The starting design is a 64-residue minibinder against a chalcone isomerase domain-containing protein from Rhodobacterales. It rests mainly on its third and fourth helices, which lie across a largely helical face of the target.

Target sequence: MMMRLGLTMAVLAAGAAGAQVTNLEAPGNLAATVDPGCVTMAGADVRLSPPDLGLGVRACVGQGDWDAAADLYALMLLRATFDIKRVEDASAHQAGDILSMQVTETLSETELAKLGEALAKFADPAGAQKKAFCLAVTAAGVPQHDPAWMIQHGMGAFLGSEGDGLVKGFDAESAWALILRQDMSCG

Starting binder sequence: FKETVFKLIKKAFGLTDEEAQEVIDSLDKKGLFFIYVFAIQSGDKSKEFLQEKIDLYNAWKASR

In silico complex, binder last:
């Protein structure tokens, strides 16, 4: 049901015309804070969040650099999985899937096909390009980005819950190594 | 692209030909891309996981 005509105007207080920072979403939800451009894996600093990497993917697509686009897309998903492991609010954990669909939403069918073809390099666990990616992502180290992009997606952040939003005693090194092994066969 | 997705998701998620074809027939190209990535990059290869992602894509698409 779309809201009743009169209800939408009456329920949305001052700023209902879209000027609100919290227009039905918590501030920082899925938000990039840095636009890195089309960087290589070596330039994908550990402080770049999944939304920042999503901007990198789009920049690479815009330049026709499909191998770099695929690298950053894969890295975006890996760092999103890292955040799933450390973010306590389970309602926030779908943020990575939503981001990944948003990143590709505006791609043409041709662009989507080219990105998909470039991602196929990861399907061969013995392939040289897969091994090069594994070396690069391992050399970059454990993610150090701000998880706010995911935390602000959850109902707890939308409703103003307390705390830092992270699980206690999180072992970042072990979690990252496991993610790389399980999701990318790196290591 | 559909043929590649068919082969990869069938192998990754342990699908029959009929199950894999049903997935292919039920999704648009963006949906196929979304699940194709999980065939390449995911620790969970269960059919339940695959169905959850299909359902999520369809819910997201309906909300657009």
């Amino acid at each position: 049901m779309m809201m009743r005509l009169g209800l939408t105007m009456a329920v949305l207080a001052a700023g209902a015309a879209g000027a609100q920072v919290t227009n039905l979403e918590a501030p920082g939800n899925l938000a990039a804070t840095v636009d890195p451009g089309c960087v290589t894996m070596a330039g994908a600093d550990v402080r770049l969040s999944p939304p920042d990497l999503g901007l990198g993917v789009r920049a690479c697509v815009g330049q026709g650099d499909w191998d770099a686009a695929a690298d950053l897309y894969a890295l975006m998903l890996l760092r999103a999985t890292f955040d799933i492991k450390r973010v306590e609010d389970a309602s926030a954990h779908q943020a990575g899937d939503i981001l990944s669909m948003q990143v590709t939403e505006t791609l043409s069918e041709t662009e989507l096909a080219k990105l998909g073809e470039a991602l196929a390099k990861f399907a061969d666990p013995a392939g040289a390009q897969k091994k090069a990616f594994c070396l690069a992502v391992t050399a970059a180290g454990v993610p150090q980005h701000d998880p706010a992009w995911m935390i602000q997606h959850g109902m707890g952040a939308f409703l103003g819950s307390e705390g830092d939003g992270l699980v206690k005693g999180f072992d970042a090194e072990s979690a990252w190594a496991l993610i790389l092994r399980q999701d990318m066969s790196c290591g | 692209f559909k043929e590649t997705v068919f082969k990869l998701i069938k192998k990754a998620f342990g699908l029959t030909d009929e199950e894999a074809q049903e997935v292919i027939d039920s999704l648009d190209k963006k949906g196929l891309f979304f699940i194709y990535v999980f065939a390449i990059q995911s620790g969970d290869k269960s059919k339940e996981f695959l169905q959850e992602k299909i359902d999520l894509y369809n819910a997201w698409k309906a909300s657009r």

On the binder's third helix, Phe33 sits among target Tyr73, Thr104, Leu112, Leu115, Gly116 and Leu119. The fourth helix covers target Met101, flanked by salt bridges from binder Lys53 to target Asp97 and from the binder's terminal Arg64 to target Glu105. All structures and binding changes described here are computed, not measured. Each mutant is made from the running best, initially the starting design.

The first mutant changes Gln41 to Thr on the third helix, where the glutamine touches target Met184. Predicted affinity stays about level with the running best. Threonine keeps that contact, suggesting that the longer side chain is dispensable, but the mutation is not carried forward.

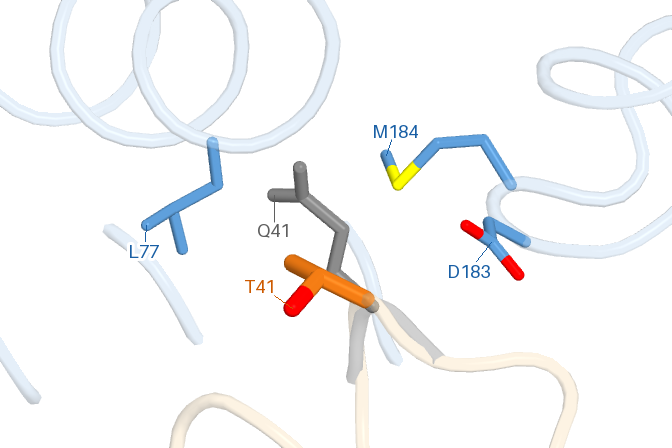
Gln41 to Thr near target Leu77, Asp183 and Met184, with the old binder laid onto the new pose; old side chains are gray, new ones orange and target residues blue. Here and below, any dashes link polar atoms that lie close in one sampled model; the text goes by what most predictions agree on, which may be fewer bonds.

Phe33 to Tyr, Val37 to Phe and Arg64 to His together alter the ring in the target's leucine-lined pocket, a neighbor against target Tyr73, and the partner of target Glu105. The change seems to hurt predicted binding badly. Tyr33 retains only target Leu112 and Gly116, Phe37 reaches Tyr73 and Leu119, and the salt bridge disappears. Binder Tyr36 also loses its hydrogen bond to the target backbone. Added bulk and polarity may unseat the helix, though no single mutation can be blamed.

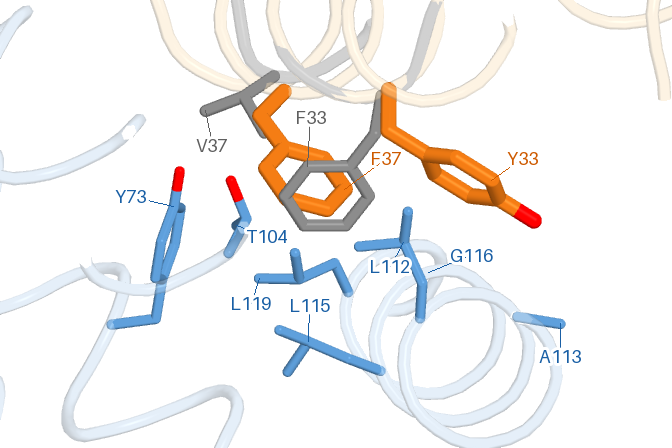
Phe33 to Tyr and Val37 to Phe among target Tyr73, Thr104, Leu112, Gly116 and Leu119.

Phe34 to Tyr adds a hydroxyl to a third-helix ring lying against target Asp97 and Met101. If it is introduced, the predicted verdict is essentially no change. Tyrosine keeps both contacts and hydrogen bonds to Asp97, while binder Leu56 leaves Met101. The gain and the loss may cancel.

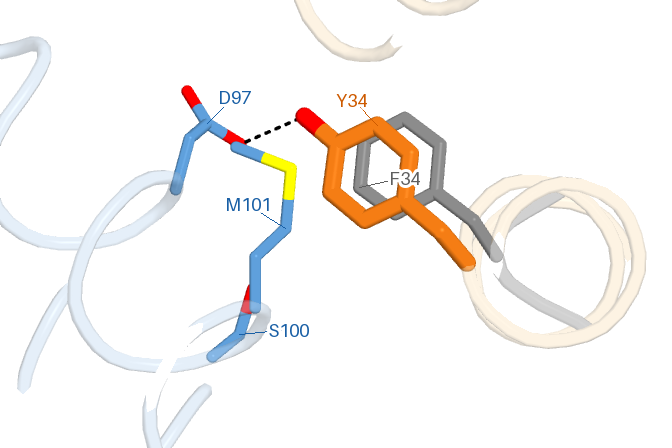
Phe34 to Tyr beside target Asp97, Ser100 and Met101.

Ser42 to Pro replaces a loop residue that only grazes target Gln182 and Asp183. This makes modelled binding little different. Proline settles against Asp183, so the loop appears to accept a more rigid residue without profiting from it.

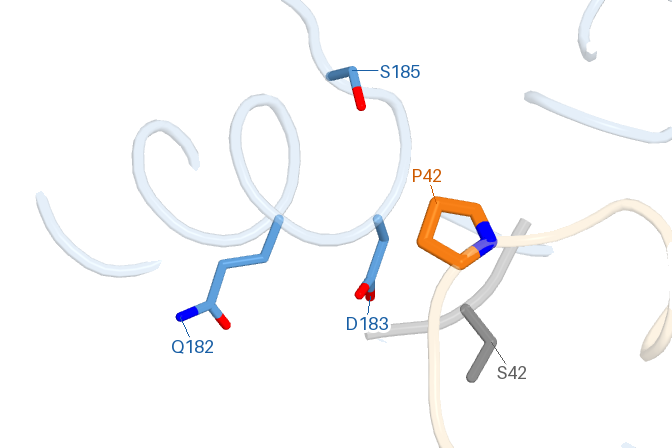
Ser42 to Pro beside target Gln182, Asp183 and Ser185.

Tyr36 to Asp removes a third-helix ring that covers target Gly116 and hydrogen bonds to its backbone. Predicted binding holds. Aspartate makes no lasting target contact, which suggests that the tyrosine, hydrogen bond included, brings little net benefit.

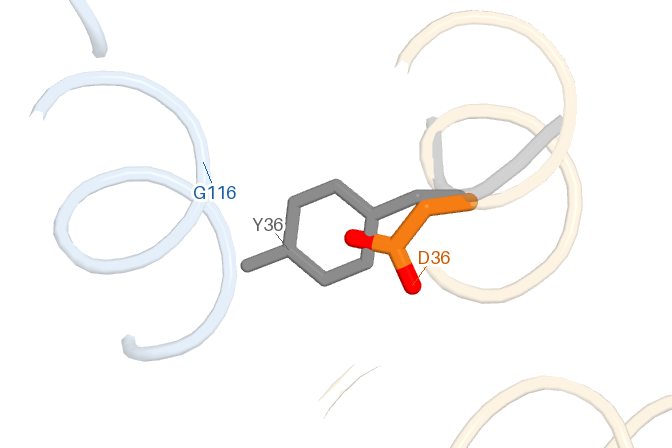
Tyr36 to Asp near target Gly116, with the old binder laid onto the new pose.

The next mutant combines Val37 to Arg, Lys53 to Gly and Arg64 to Lys, at positions that meet target Tyr73, Asp97 and Glu105, respectively. Computed affinity falls below the running best. Arg37 touches target Tyr73 and Leu77, pairs with Asp97 and hydrogen bonds to Ser100. Lys64 preserves the terminal salt bridge, while Gly53 contacts nothing. The cost of burying arginine, or of placing flexible glycine in a helix, may outweigh the new bonds.

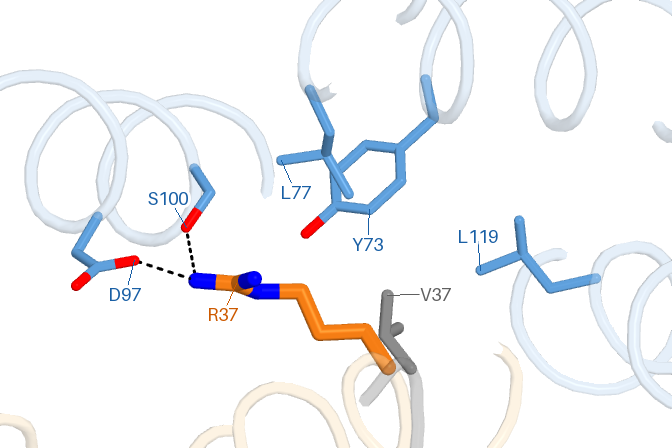
Val37 to Arg among target Tyr73, Leu77, Asp97, Ser100 and Leu119.

Lys30 to Thr, Phe33 to Trp and Tyr36 to Gln all fall on the third helix. The lysine touches target Leu112 and hydrogen bonds to the Glu105 backbone, while the rings fill the pocket and cover target Gly116. In the model, the change seems to hurt greatly. Trp33 keeps the pocket contacts and hydrogen bonds to target Tyr73, but Thr30 and Gln36 scarcely reach the target, and binder Lys29 loses its salt bridge to target Glu109. Lost flanking contacts or an oversized ring could be responsible.

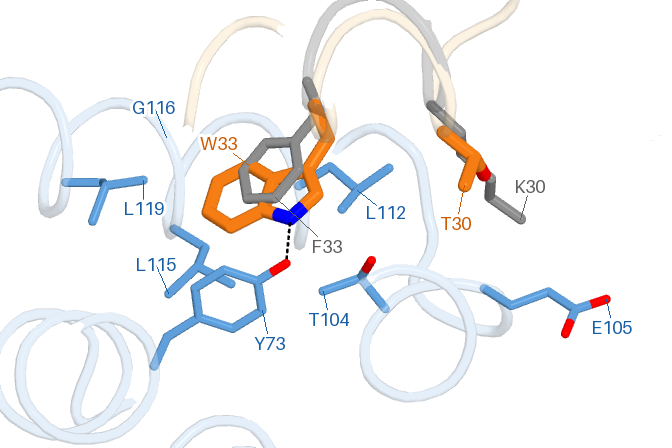
Phe33 to Trp and Lys30 to Thr with target Tyr73, Thr104, Glu105, Leu112 and Leu119.

Lys53 to Leu, Leu56 to Tyr and Arg64 to Ala change the partners of target Asp97 and Glu105, along with a leucine resting on target Gln94, Asp97 and Met101. If they are introduced, the expected result is severe impairment. Both salt bridges vanish, and Tyr56 engages only Gln94, to which it hydrogen bonds. Leaving the target's acids unpaired plausibly contributes, although its effect is not isolated.

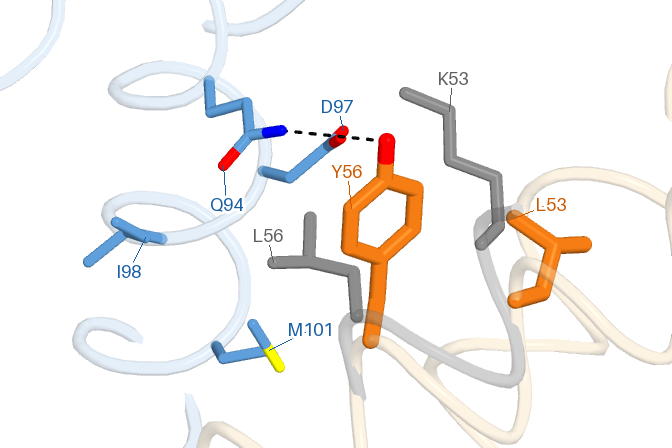
Leu56 to Tyr and Lys53 to Leu facing target Gln94, Asp97, Ile98 and Met101.

Glu3 to Lys reverses a first-helix charge that has no persistent target partner. This makes predicted binding about the same. Lysine also stays clear of the target, which probably explains the tolerance, although binder Phe1 now reaches target Ala113 and binder Tyr36 reaches target Ala120.

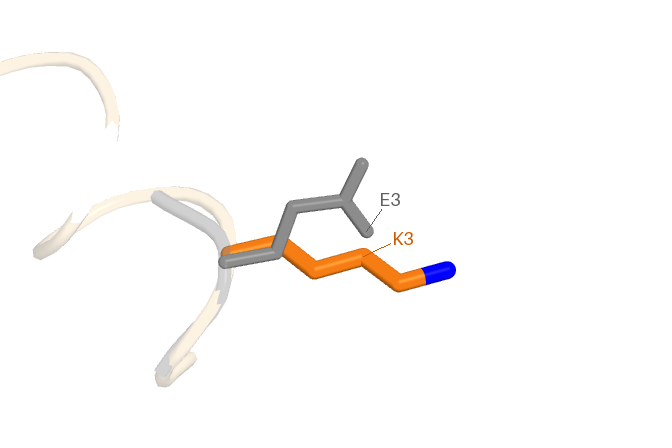
Glu3 to Lys, with the old binder laid onto the new pose and no target residue close enough to draw.

Phe33 to Tyr, Val37 to Leu and Tyr57 to Gly replace the pocket ring, its neighbor on target Tyr73, and a fourth-helix ring on target Met101. Predicted binding worsens sharply. The binder cannot be placed reliably, so contacts offer no explanation. Both mutants bearing Tyr33 fare poorly, hinting that the pocket disfavors a hydroxyl, but each carries other mutations.

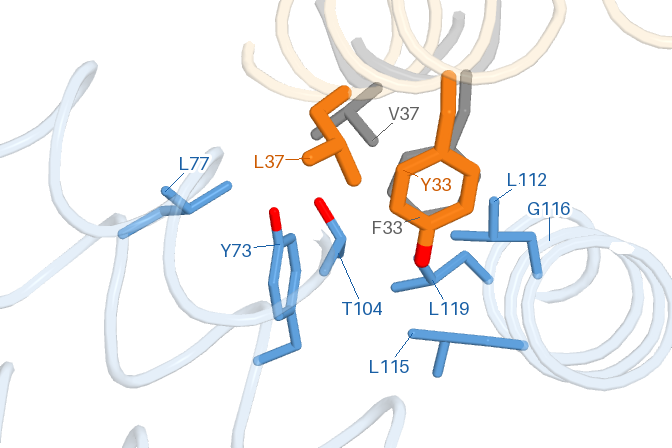
Phe33 to Tyr and Val37 to Leu with target Tyr73, Leu77, Leu112, Leu115 and Leu119.

Another mutant joins Val37 to Glu, Ile40 to Ala and Arg64 to Asn. On the target, the valine touches Tyr73, the isoleucine Leu119 and Ala123, and the arginine Glu105. Modelled affinity drops far below the running best. Glu37 touches target Leu77 and hydrogen bonds to Tyr73 and Ser100 but lies close to Asp97, while Ala40 and Asn64 lose contact. Repulsion between the acids, lost nonpolar packing and the missing salt bridge may all contribute.

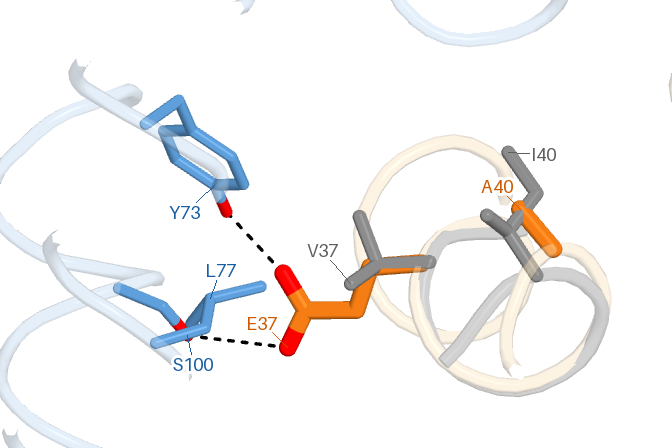
Val37 to Glu and Ile40 to Ala with target Tyr73, Leu77 and Ser100, the old binder laid onto the new pose.

Tyr36 to Leu puts an aliphatic side chain in place of the ring that rests on and hydrogen bonds to target Gly116. The change seems to help predicted binding, and this mutant becomes the running best. Leucine covers Gly116 without the hydrogen bond. Binder Phe1 gains contact with target Ala113, and both its backbone and binder Thr4 hydrogen bond to target Glu117. Since aspartate brings no gain here, removing the ring appears insufficient; a compact nonpolar contact may let the binder's N-terminus settle closer.

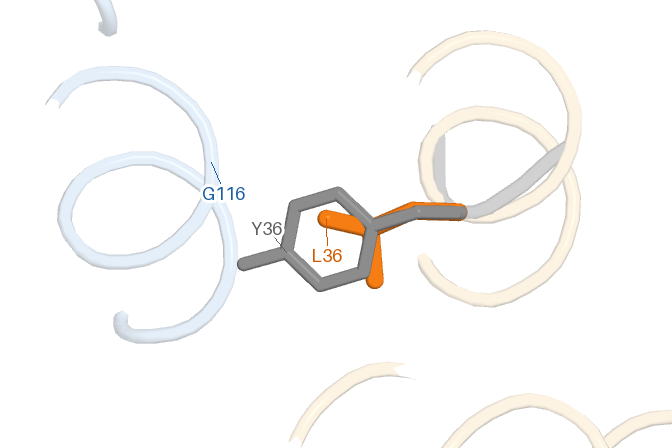
Tyr36 to Leu against target Gly116, with the old binder laid onto the new pose.

With Leu36 in place, Phe34 to Thr, Lys47 to Phe and Leu56 to Asn are made together. Binder Phe34 and Leu56 share target Asp97 and Met101, the leucine also reaching target Val21 and Gln94, while Lys47 has no stable partner. If these are introduced, the prediction is impaired binding. Thr34 and Asn56 only brush the target, Phe47 stays clear, and the pose shifts, with binder Trp60 losing target Ile98. Thinner nonpolar cover around Met101 is a likely cause.

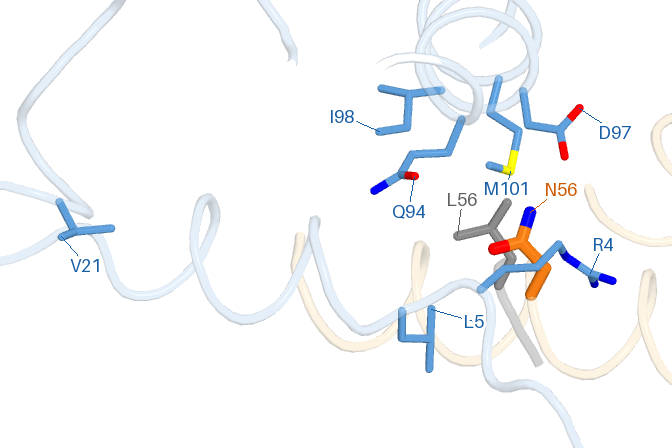
Leu56 to Asn near target Val21, Gln94, Asp97, Ile98 and Met101.

Leu8 to Val, Val37 to Ala and Gln41 to Thr each shorten a side chain. In the running best, the first-helix leucine touches target Ala120 and Ala123, and the valine Tyr73 and Leu77. The glutamine meets target Leu77, Leu78, Asp183 and Met184 and hydrogen bonds to the Ala74 backbone. The mutations make predicted binding stronger, and all are carried into the new running best. Val8 keeps target Ala123, Ala37 keeps Tyr73, and Thr41 rests on Ala74 and Leu77, while binder Ile40 regains Ala123. Smaller residues may allow a snugger fit, though the credit cannot be divided, and Thr41 alone is neutral in the starting design.

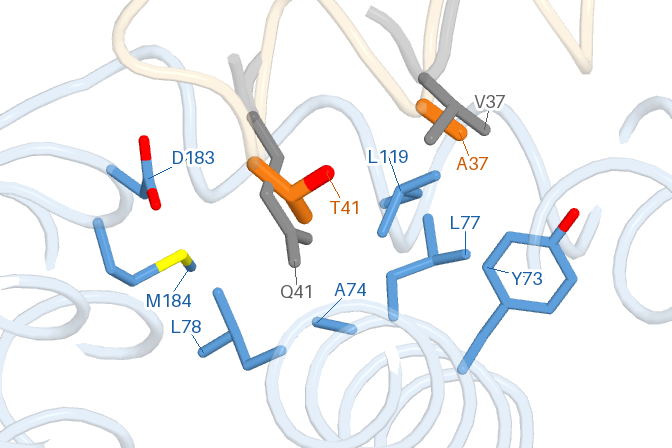
Gln41 to Thr and Val37 to Ala with target Tyr73, Ala74, Leu77, Leu78 and Met184.

Lys30 to Phe replaces the residue that lies along target Glu105 and Leu112 and hydrogen bonds to the Glu105 backbone. Computed binding holds, leaving the running best unchanged. The ring keeps both neighbors and adds target Thr104, so extra packing may offset the lost bond.

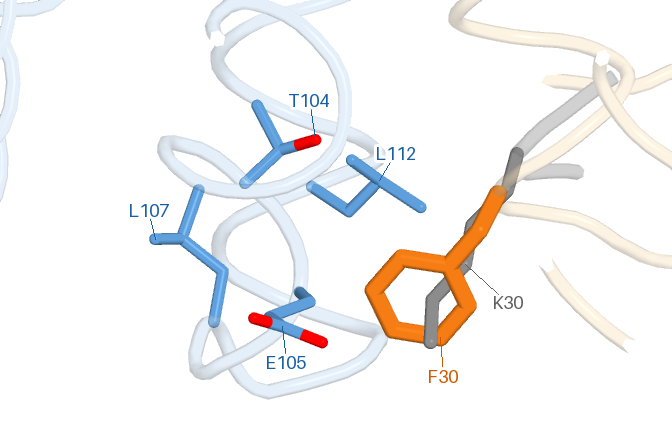
Lys30 to Phe beside target Thr104, Glu105, Leu107 and Leu112.

Ala37 to Ser, Phe38 to Tyr and Trp60 to Tyr each introduce a hydroxyl. On the target, the alanine touches Tyr73, the phenylalanine skims Asp97, and the tryptophan spans Ile98, Met101, Gln102 and Glu105. Predicted affinity is roughly retained, and the running best stands. Ser37 stays on target Tyr73, Tyr38 hydrogen bonds to Asp97, and Tyr60 covers much the same surface while hydrogen bonding to Glu105. Keeping position 37 small and the others aromatic probably preserves the fit.

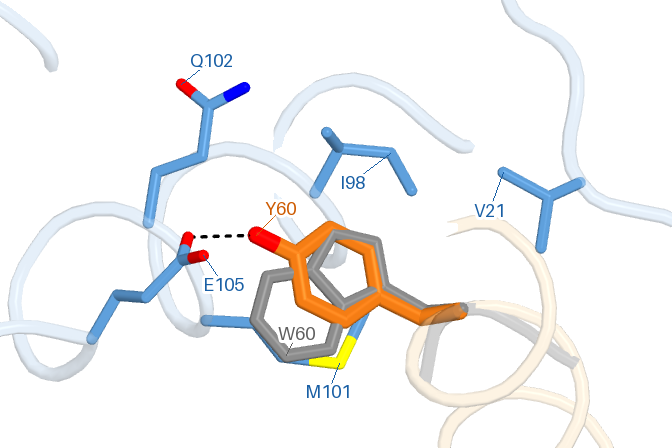
Trp60 to Tyr with target Val21, Ile98, Met101, Gln102 and Glu105, the old binder laid onto the new pose.

Thr4 to Val removes the first-helix hydroxyl that hydrogen bonds to target Glu117. This makes expected binding little different, and threonine is kept. Valine makes only glancing contact with target Glu117 and Ala120, and the backbone bond from binder Phe1 is also lost. These bonds therefore seem to add little, and may not be the source of the gain with Leu36.

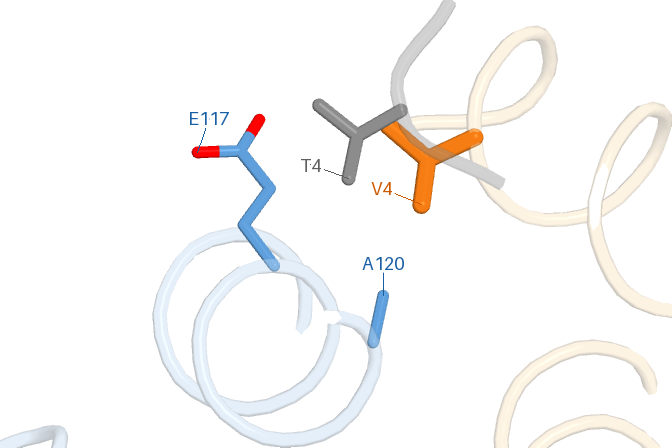
Thr4 to Val near target Glu117 and Ala120.

Trp60 to Tyr, now made alone, changes the fourth-helix ring over target Ile98, Met101, Gln102 and Glu105. Predicted binding holds, and tryptophan stays. Tyrosine again trades packing against Glu105 for a hydrogen bond and keeps the other contacts, suggesting that either ring suits this surface.

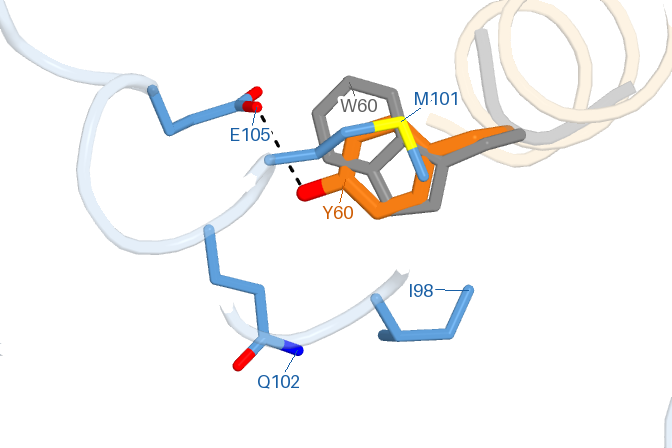
Trp60 to Tyr over target Ile98, Met101, Gln102 and Glu105.

The best design overall carries Leu8 to Val, Tyr36 to Leu, Val37 to Ala and Gln41 to Thr. It is predicted to bind far better than the starting design, and its interface is modelled with confidence.

Final binder sequence: FKETVFKVIKKAFGLTDEEAQEVIDSLDKKGLFFILAFAITSGDKSKEFLQEKIDLYNAWKASR

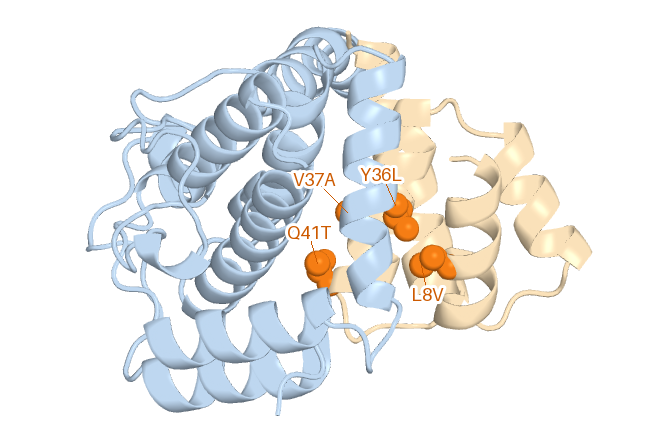
The final complex, with the target pale blue, the binder pale orange and side chains that differ from the start as orange spheres.

The predictions favor a binder whose third helix fits closely, with Phe33 in the pocket formed by target Tyr73, Leu112, Leu115 and Leu119. Around it they favor leucine at binder position 36 over target Gly116, a small residue such as alanine or serine at 37, and Ile40 against target Leu119, Phe122 and Ala123, with compact Val8 and Thr41 nearby. A second patch surrounds target Met101 and its neighbors with binder Phe34, Leu56, Tyr57 and tryptophan or tyrosine at 60. At the edges, binder Lys29, Lys53 and Arg64 pair with target Glu109, Asp97 and Glu105.

The predictions disfavor larger or more polar rings at binder position 33, bulk or charge at 37, stripping side chains from either nonpolar patch, and removing the salt bridges, although all these cautions rest on combined mutations. Positions 3, 4, 30 and 42 tolerate the single substitutions tried. No mutated side chain that adds a hydrogen bond comes with better predicted binding, so close nonpolar fit appears to matter most on this surface.